Engineer: The target is an anti-sigma factor antagonist from Acidobacteriota: MDLKKYSEQGVTVLELAGNVKLGESAKQLAAEIERVFQETSGGLLLDVARIDYVDSTGIGELVGYLQKFTQAGRRMALLRPHQRLEALLKLTQLDRIFPIFWEREKALAFLSGEQGG

The starting nanobody, numbered sequentially along its chain, is: QVQLQESGGGLVQPGGSLRLSCAASGGTFDTAQMSWVRQAPGEGREWVSSIFPHNGVTFYADSVKGRFTIARDNVKNTLYLLMDSLKSDDTAVYYCAKITLDPDGKPHQHWGQGTQVTVSS

Modelled complex:
């Protein structure tokens, strides 16, 4: 799995490409999200436009970190899931649980904390 | 072959409590996402709650937050829904659902037959 990290408007953005599954990719994602949680104080945007597949381990990491961020008063969101990933998110009810955006500017506004908790 | 069997439904007065059970057999239980979904008369299915594998994280629909608790017992392969402070709006058939992903990422969803919960004075 390929990962790029940068900051925009006080939000950390992780651009992901490939798959998130049991093994190295799920561990890599979890480790990077944990670093963001520990080293920053803002929101986290996961740009998943180039993610094709997520297994149950990847889903577990995503929902676990969403809960951890929420408990800390911080926001986390997904950006532009591909059609296959969007279908999986709907089947697993992550579309009801995770904030999902299709427009970068709306995602950044949500994550900048303009809507307090 | 996956089989899901719900039980514990019944008639209860407003403010009452019920515990639903879903006995699961066939396939692995502890690596599956488990969910409760309900359907009131004349309405579509409404997601109620999910519990995720590995870390046991739980989520609830806003309509049941603070009143319902989802839990799983991986020894008994049983999913529970503890329902407190029941209201007439909770009247529905409650379904257990099991979601697994195969190695290629294809989702599989299995449903039980449902158990009736009726909240009536």
């Amino acid at each position: 799995m390929d990962l790029k990290k940068y900051s925009e408007q006080g939000v950390t953005v992780l651009e992901l490409a490939g798959n998130v599954k049991l093994g190295e990719s799920a561990k890599q994602l979890a480790a990077e999200i944990e670093r963001v949680f520990q080293e920053t104080s803002g929101g986290l945007l996961l740009d998943v436009a180039r993610i094709d597949y997520v297994d149950s381990t990847g889903i577990g990491e995503l929902v676990g970190y969403l809960q951890k961020f929420t408990q800390a008063g911080r926001r986390m969101a997904l950006l532009r899931p591909h059609q296959r990933l969007e279908a999986l998110l709907k089947l697993t009810q992550l579309d009801r649980i995770f904030p999902i955006f299709w427009e970068r500017e709306k995602a950044l506004a949500f994550l900048s904390g303009e809507q307090g908790g | 072959q996956v089989q899901l069997q719900e039980s514990g439904g019944g008639l209860v007065q407003p403010g009452g409590s019920l515990r639903l059970s879903c006995a699961a057999s066939g396939g692995t239980f502890d690596t599956a996402q488990m969910s409760w979904v309900r359907q009131a008369p004349g309405e579509g299915r409404e997601w109620v709650s999910s519990i995720f594998p590995h870390n046991g994280v739980t989520f609830y629909a806003d309509s049941v937050k603070g009143r319902f608790t989802i839990a799983r017992d991986n020894v008994k392969n049983t999913l529970y829904l503890l329902m407190d402070s029941l209201k007439s709006d909770d009247t529905a058939v409650y379904y257990c659902a099991k979601i697994t992903l195969d190695p290629d990422g294809k989702p599989h969803q299995h449903w039980g037959q449902g158990t009736q919960v009726t909240v009536s004075s």

Analyst: All structures and binding effects discussed here come from prediction rather than measurement.

Engineer: Should I expect T to S at binder position 100 to boost binding?

Analyst: No, expect essentially no change. Neither side chain at this CDR3 position makes lasting contact with the target. The starting design stays the reference, the best so far.

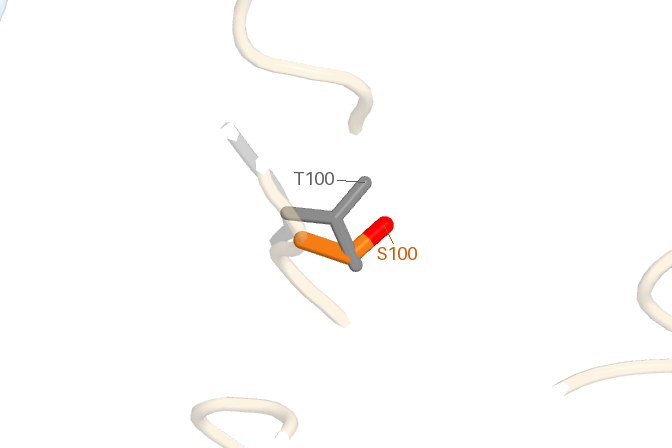
T to S at position 100, with the old side chain gray and the new orange; target residues, blue in close-ups, are too distant to appear. Only one of the repeated predictions is pictured each time, with dashes for its possible hydrogen bonds; the discussion ignores those that don't recur across predictions.

Engineer: How does the variant with F to L at position 59, in CDR2, compare?

Analyst: It is predicted to bind more weakly than the reference. The binder's F59 rests against target V63, L66 and I97, while leucine misses L66. The larger ring probably covers this hydrophobic patch better.

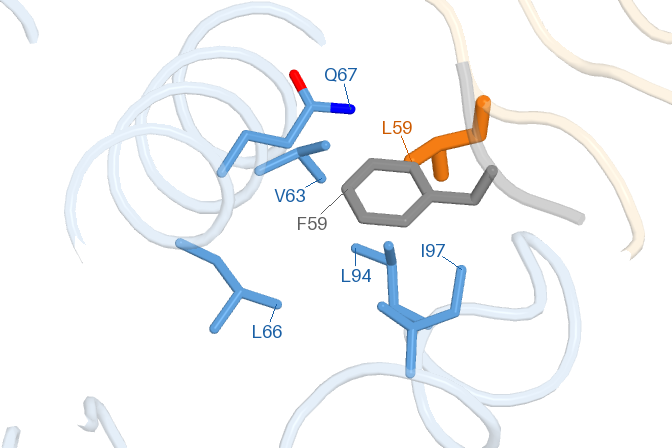
F to L at position 59, with target V63, L66 and I97.

Engineer: After F to N at position 59, does the nanobody bind more or less avidly?

Analyst: Less avidly, the prediction suggests. Asparagine only grazes the patch, and binder W47 loses its packing against target R96 and I97. A small polar amide seems a poor substitute for a broad nonpolar ring.

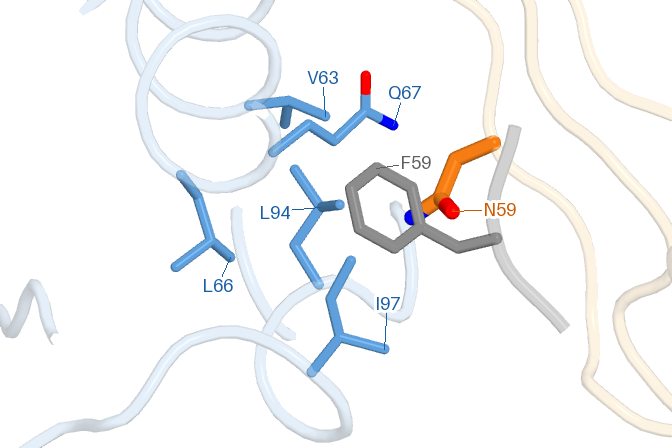
F to N at position 59, with target V63, L66 and I97.

Engineer: Does binding survive F to M at position 52, in CDR2, intact?

Analyst: Yes, it is predicted to be about intact. Phenylalanine contacts target I59, V63, L94 and I97, while methionine keeps only I59. Binder F59 picks up target Q93 and L94, which may compensate. The reference keeps F52.

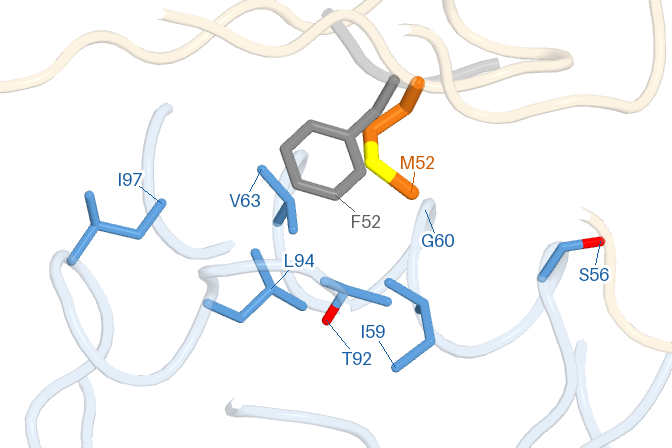
F to M at position 52, with target I59, V63, L94 and I97.

Engineer: Do Q to N at position 33 and I to W at position 99 together make the binder less effective?

Analyst: Yes, far less effective, as modelled. In the reference, Q33 in CDR1 hydrogen-bonds to target Q93 and the T92 backbone, while I99 in CDR3 lies against target L91 and T92. The variant cannot be placed reliably. A shorter amide might fall short, or tryptophan might crowd the site, but neither can be singled out.

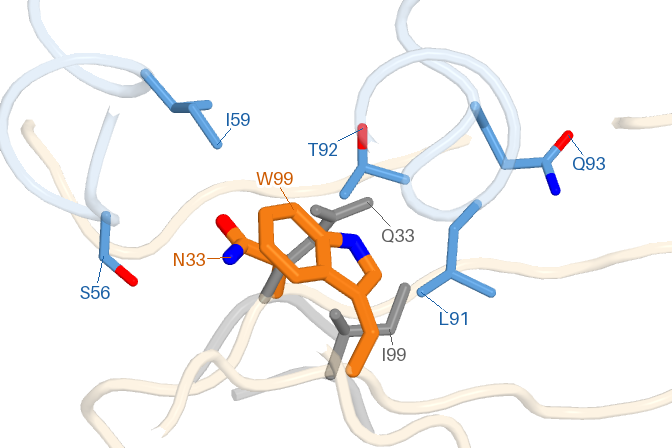
Q to N at position 33 and I to W at position 99, with target L91, T92 and Q93.

Engineer: Judge F to W at position 52 with V to L at position 57: does binding drop?

Analyst: Yes, predicted binding drops sharply. Both original CDR2 residues touch target V63, and binder V57 also meets target Q67. Enlarging both may overfill that space, though no dependable bound arrangement emerges to show it.

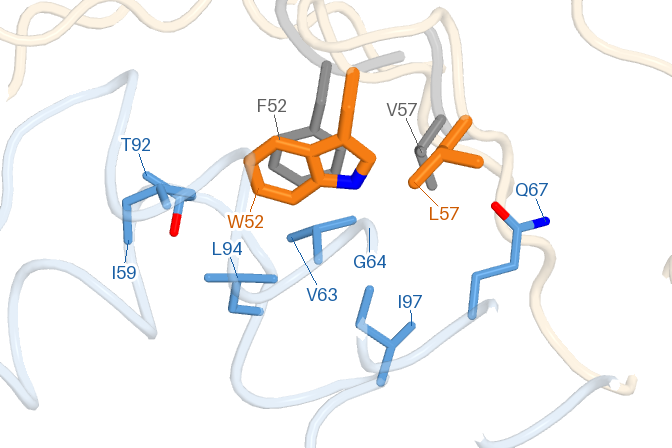
F to W at position 52 and V to L at position 57, with target I59, V63 and Q67.

Engineer: Should I expect a boost from S to R at position 50 plus N to S at position 55?

Analyst: No, expect a decline. In CDR2, S50 hydrogen-bonds to target Q93, and N55 to the target's G60 backbone. Arginine instead reaches target L94 and the T92 backbone, while serine loses the G60 bond. The binder shifts, and its Q33 lets go of T92. The new contacts apparently cannot repay these losses, and either replacement could be responsible.

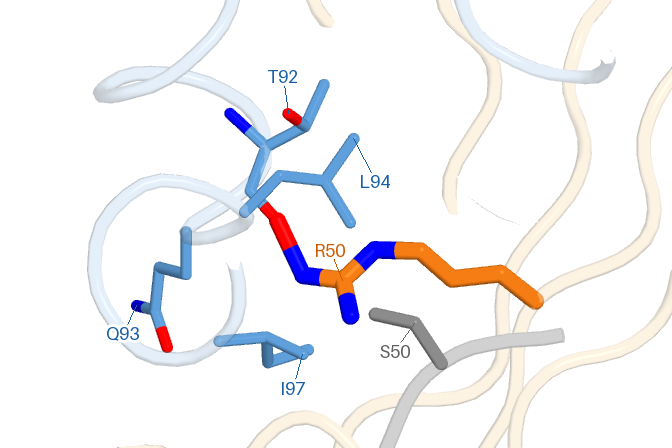
S to R at position 50, with target T92, Q93 and L94.

Engineer: Describe how the variant with F to Y at position 52 binds.

Analyst: It is predicted to bind more tightly and becomes the reference. The ring keeps target I59, V63, L94 and I97, and the added hydroxyl hydrogen-bonds to the target's T92 backbone. The benefit plausibly comes from adding a polar bond without sacrificing packing.

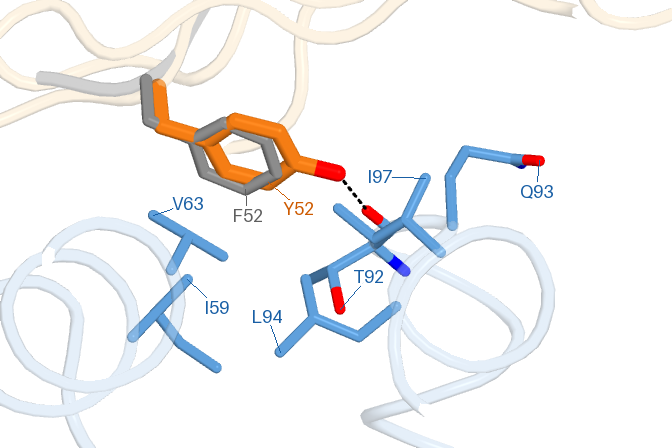
F to Y at position 52, with target I59, V63, T92, L94 and I97.

Engineer: After P to E at position 53, in CDR2, is binding more or less avid?

Analyst: Apparently neither; computed binding looks unchanged. Proline only brushes target S56 and G60, and glutamate finds no stable partner, so there seems little to lose here. Proline stays.

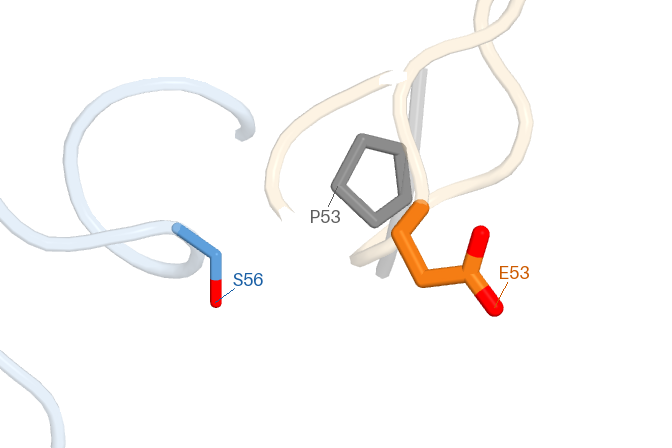
P to E at position 53, with target S56.

Engineer: Does binding survive Q to P at position 33 intact?

Analyst: No, it is expected to weaken. Proline still sits against target T92, but has no side-chain amide to bond with that residue's backbone. Losing this bond is the likely cost.

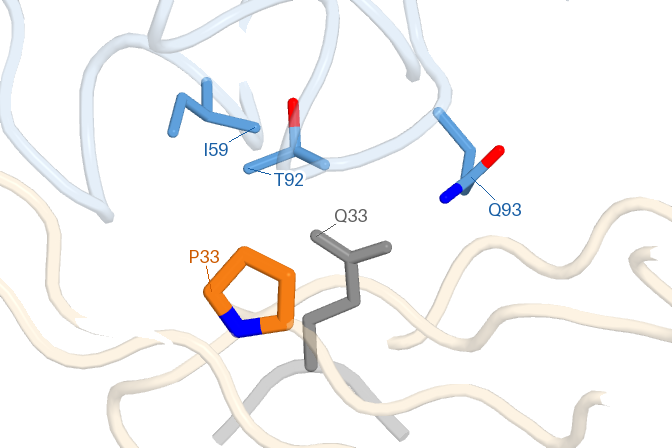
Q to P at position 33, with target I59, T92 and Q93.

Engineer: Does I to L at position 99 render the binder less effective?

Analyst: No, more effective by prediction, and this variant becomes the reference. Both isomers contact target L91 and T92. The gains lie nearby: binder P53 now rests on target S56, and the binder's L101 backbone hydrogen-bonds to that serine, including its backbone. Leucine's different branching may let CDR3 settle more favorably.

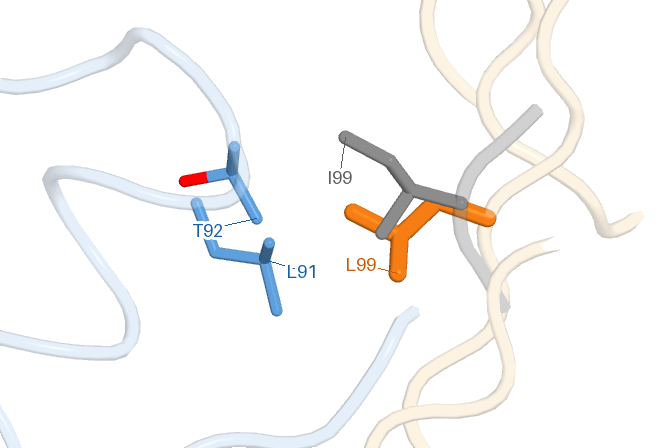
I to L at position 99, with target L91 and T92.

Engineer: Judge P to Q at position 53: does binding drop?

Analyst: Yes, modelled binding drops. Glutamine gives up proline's contact with target S56, and binder L101 loses its bonds there too. Proline may matter more now that it engages S56, which would fit the earlier tolerance of glutamate.

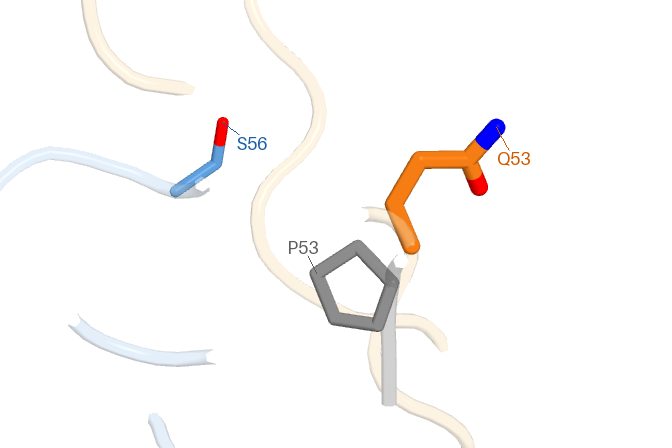
P to Q at position 53, with target S56.

Engineer: Should I expect Y to T at position 52 plus Q to M at position 109 to boost binding?

Analyst: No, expect little change. Threonine contacts target G60 and V63, giving up tyrosine's wider packing and T92 bond. In CDR3, methionine settles against target L91, which glutamine only skims. Gains may offset losses, but the pairing hides each replacement's effect. Neither is kept.

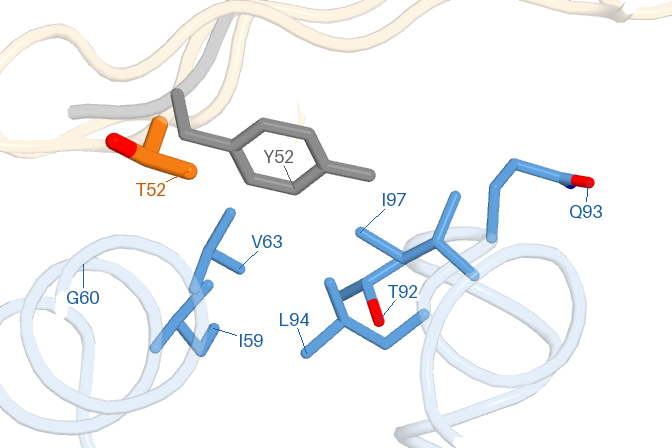
Y to T at position 52, with target G60, V63 and T92.

Engineer: How does Y to F at position 52 alone compare?

Analyst: It is predicted to bind more weakly than the reference. The ring retains its hydrophobic partners, but the bond to the target's T92 backbone disappears. That supports a useful role for the hydroxyl.

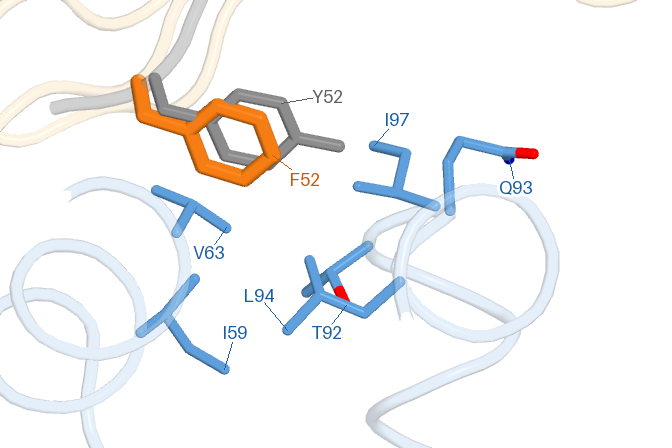
Y to F at position 52, with target I59, V63, T92 and L94.

Engineer: After P to Y at position 103, in CDR3, is binding more or less avid?

Analyst: Apparently neither; predicted binding looks about the same. Both proline and tyrosine hydrogen-bond through their backbone to target Y53. Tyrosine adds contact with target K21 to no evident benefit, so the reference keeps P103.

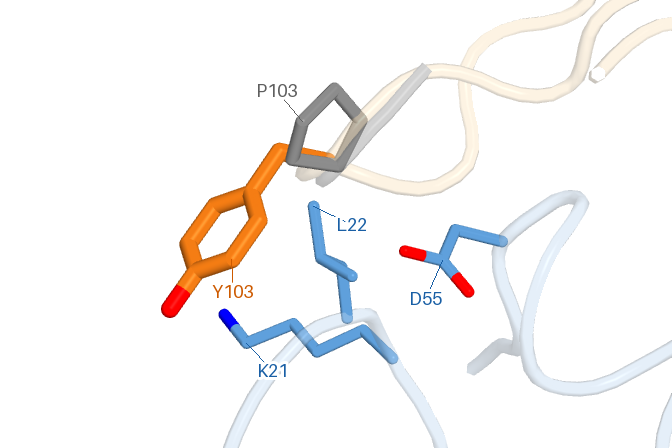
P to Y at position 103, with target K21, L22 and D55.

Engineer: Does binding survive Y to F at position 52 with V to A at position 57 intact?

Analyst: No, it is predicted to weaken greatly. The bond to target T92 goes again, and alanine scarcely reaches target V63 and Q67, which valine covers. The decline exceeds that with phenylalanine alone, suggesting that valine's packing matters. The reference keeps Y52 and V57.

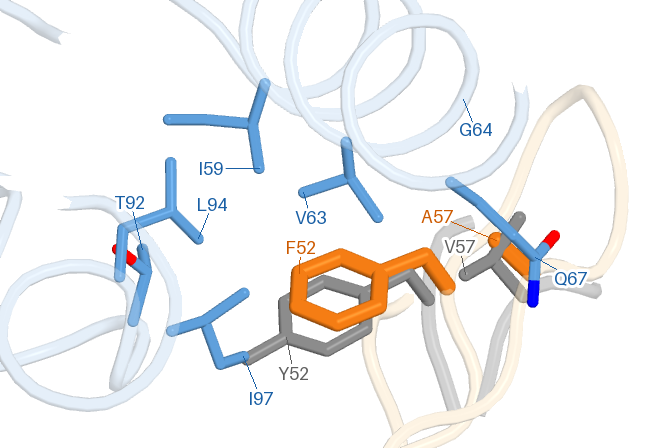
Y to F at position 52 and V to A at position 57, with target V63, Q67 and T92.

Engineer: Do L to I at position 101 and Q to E at position 109 together render the binder less effective?

Analyst: No, it is predicted to be more effective, and this variant, with both CDR3 replacements, becomes the reference. Isoleucine retains packing with target D55 and L88 and the backbone bonds to S56, but loses I59. Glutamate, like glutamine, only skims target L91. Binder P107 gains target L88. These contacts do not clearly explain the gain, and neither replacement can take sole credit.

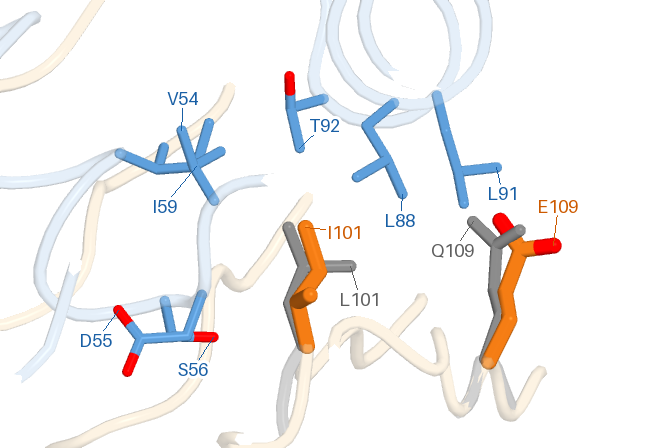
L to I at position 101 and Q to E at position 109, with target D55, S56, L88 and L91.

Engineer: Judge I to N at position 101: does binding drop?

Analyst: Yes, predicted binding drops steeply. Asparagine loses the packing with target D55 and L88 and the bonds to S56, while binder P103 loses its bond to target Y53. A hydrophobic side chain probably anchors this loop so its backbone can bond.

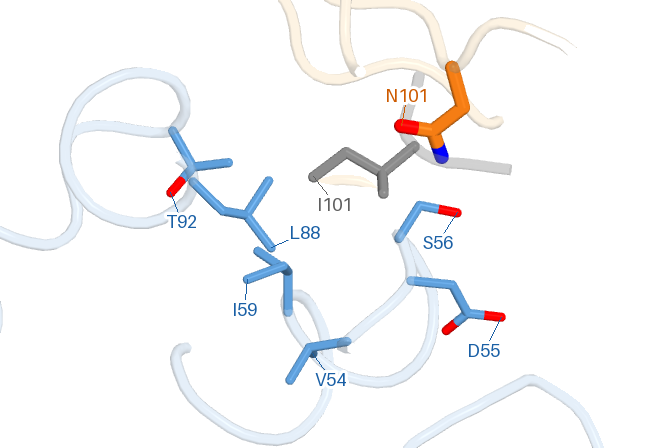
I to N at position 101, with target D55, S56 and L88.

Engineer: Which design is best overall?

Analyst: The one carrying Y52, L99, I101 and E109, predicted to bind far better than the start: QVQLQESGGGLVQPGGSLRLSCAASGGTFDTAQMSWVRQAPGEGREWVSSIYPHNGVTFYADSVKGRFTIARDNVKNTLYLLMDSLKSDDTAVYYCAKLTIDPDGKPHEHWGQGTQVTVSS

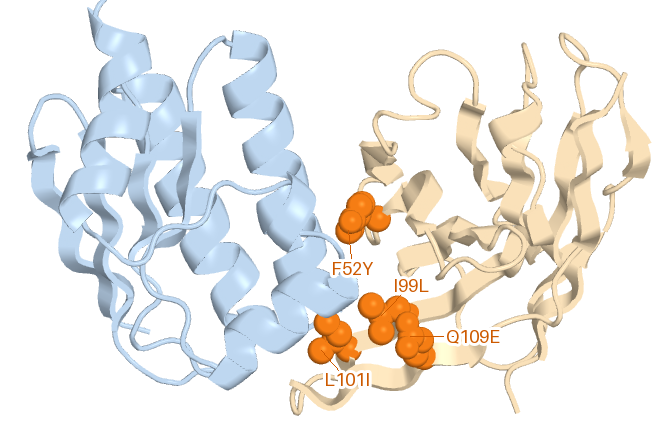
The final complex, with the target pale blue, the binder pale orange and side chains that differ from the start as orange spheres.

Engineer: What does this target want from a binder?

Analyst: The predictions favor hydrophobic packing supported by hydrogen bonds to the target's backbone. Around target V63 and I97, that means binder F59, a medium-sized V57, and tyrosine over phenylalanine at position 52. Binder Q33 and Y52 bond to target T92, and binder N55 to target G60. In CDR3, the predictions favor L99 against target L91 and T92, and a branched hydrophobic residue at 101 against target L88, with its backbone and binder P53 meeting target S56.

They argue against shrinking binder positions 57 or 59, proline at 33, glutamine at 53 and asparagine at 101. Tryptophan at 52 or 99 and arginine at 50 also look risky, though each appears only alongside another replacement.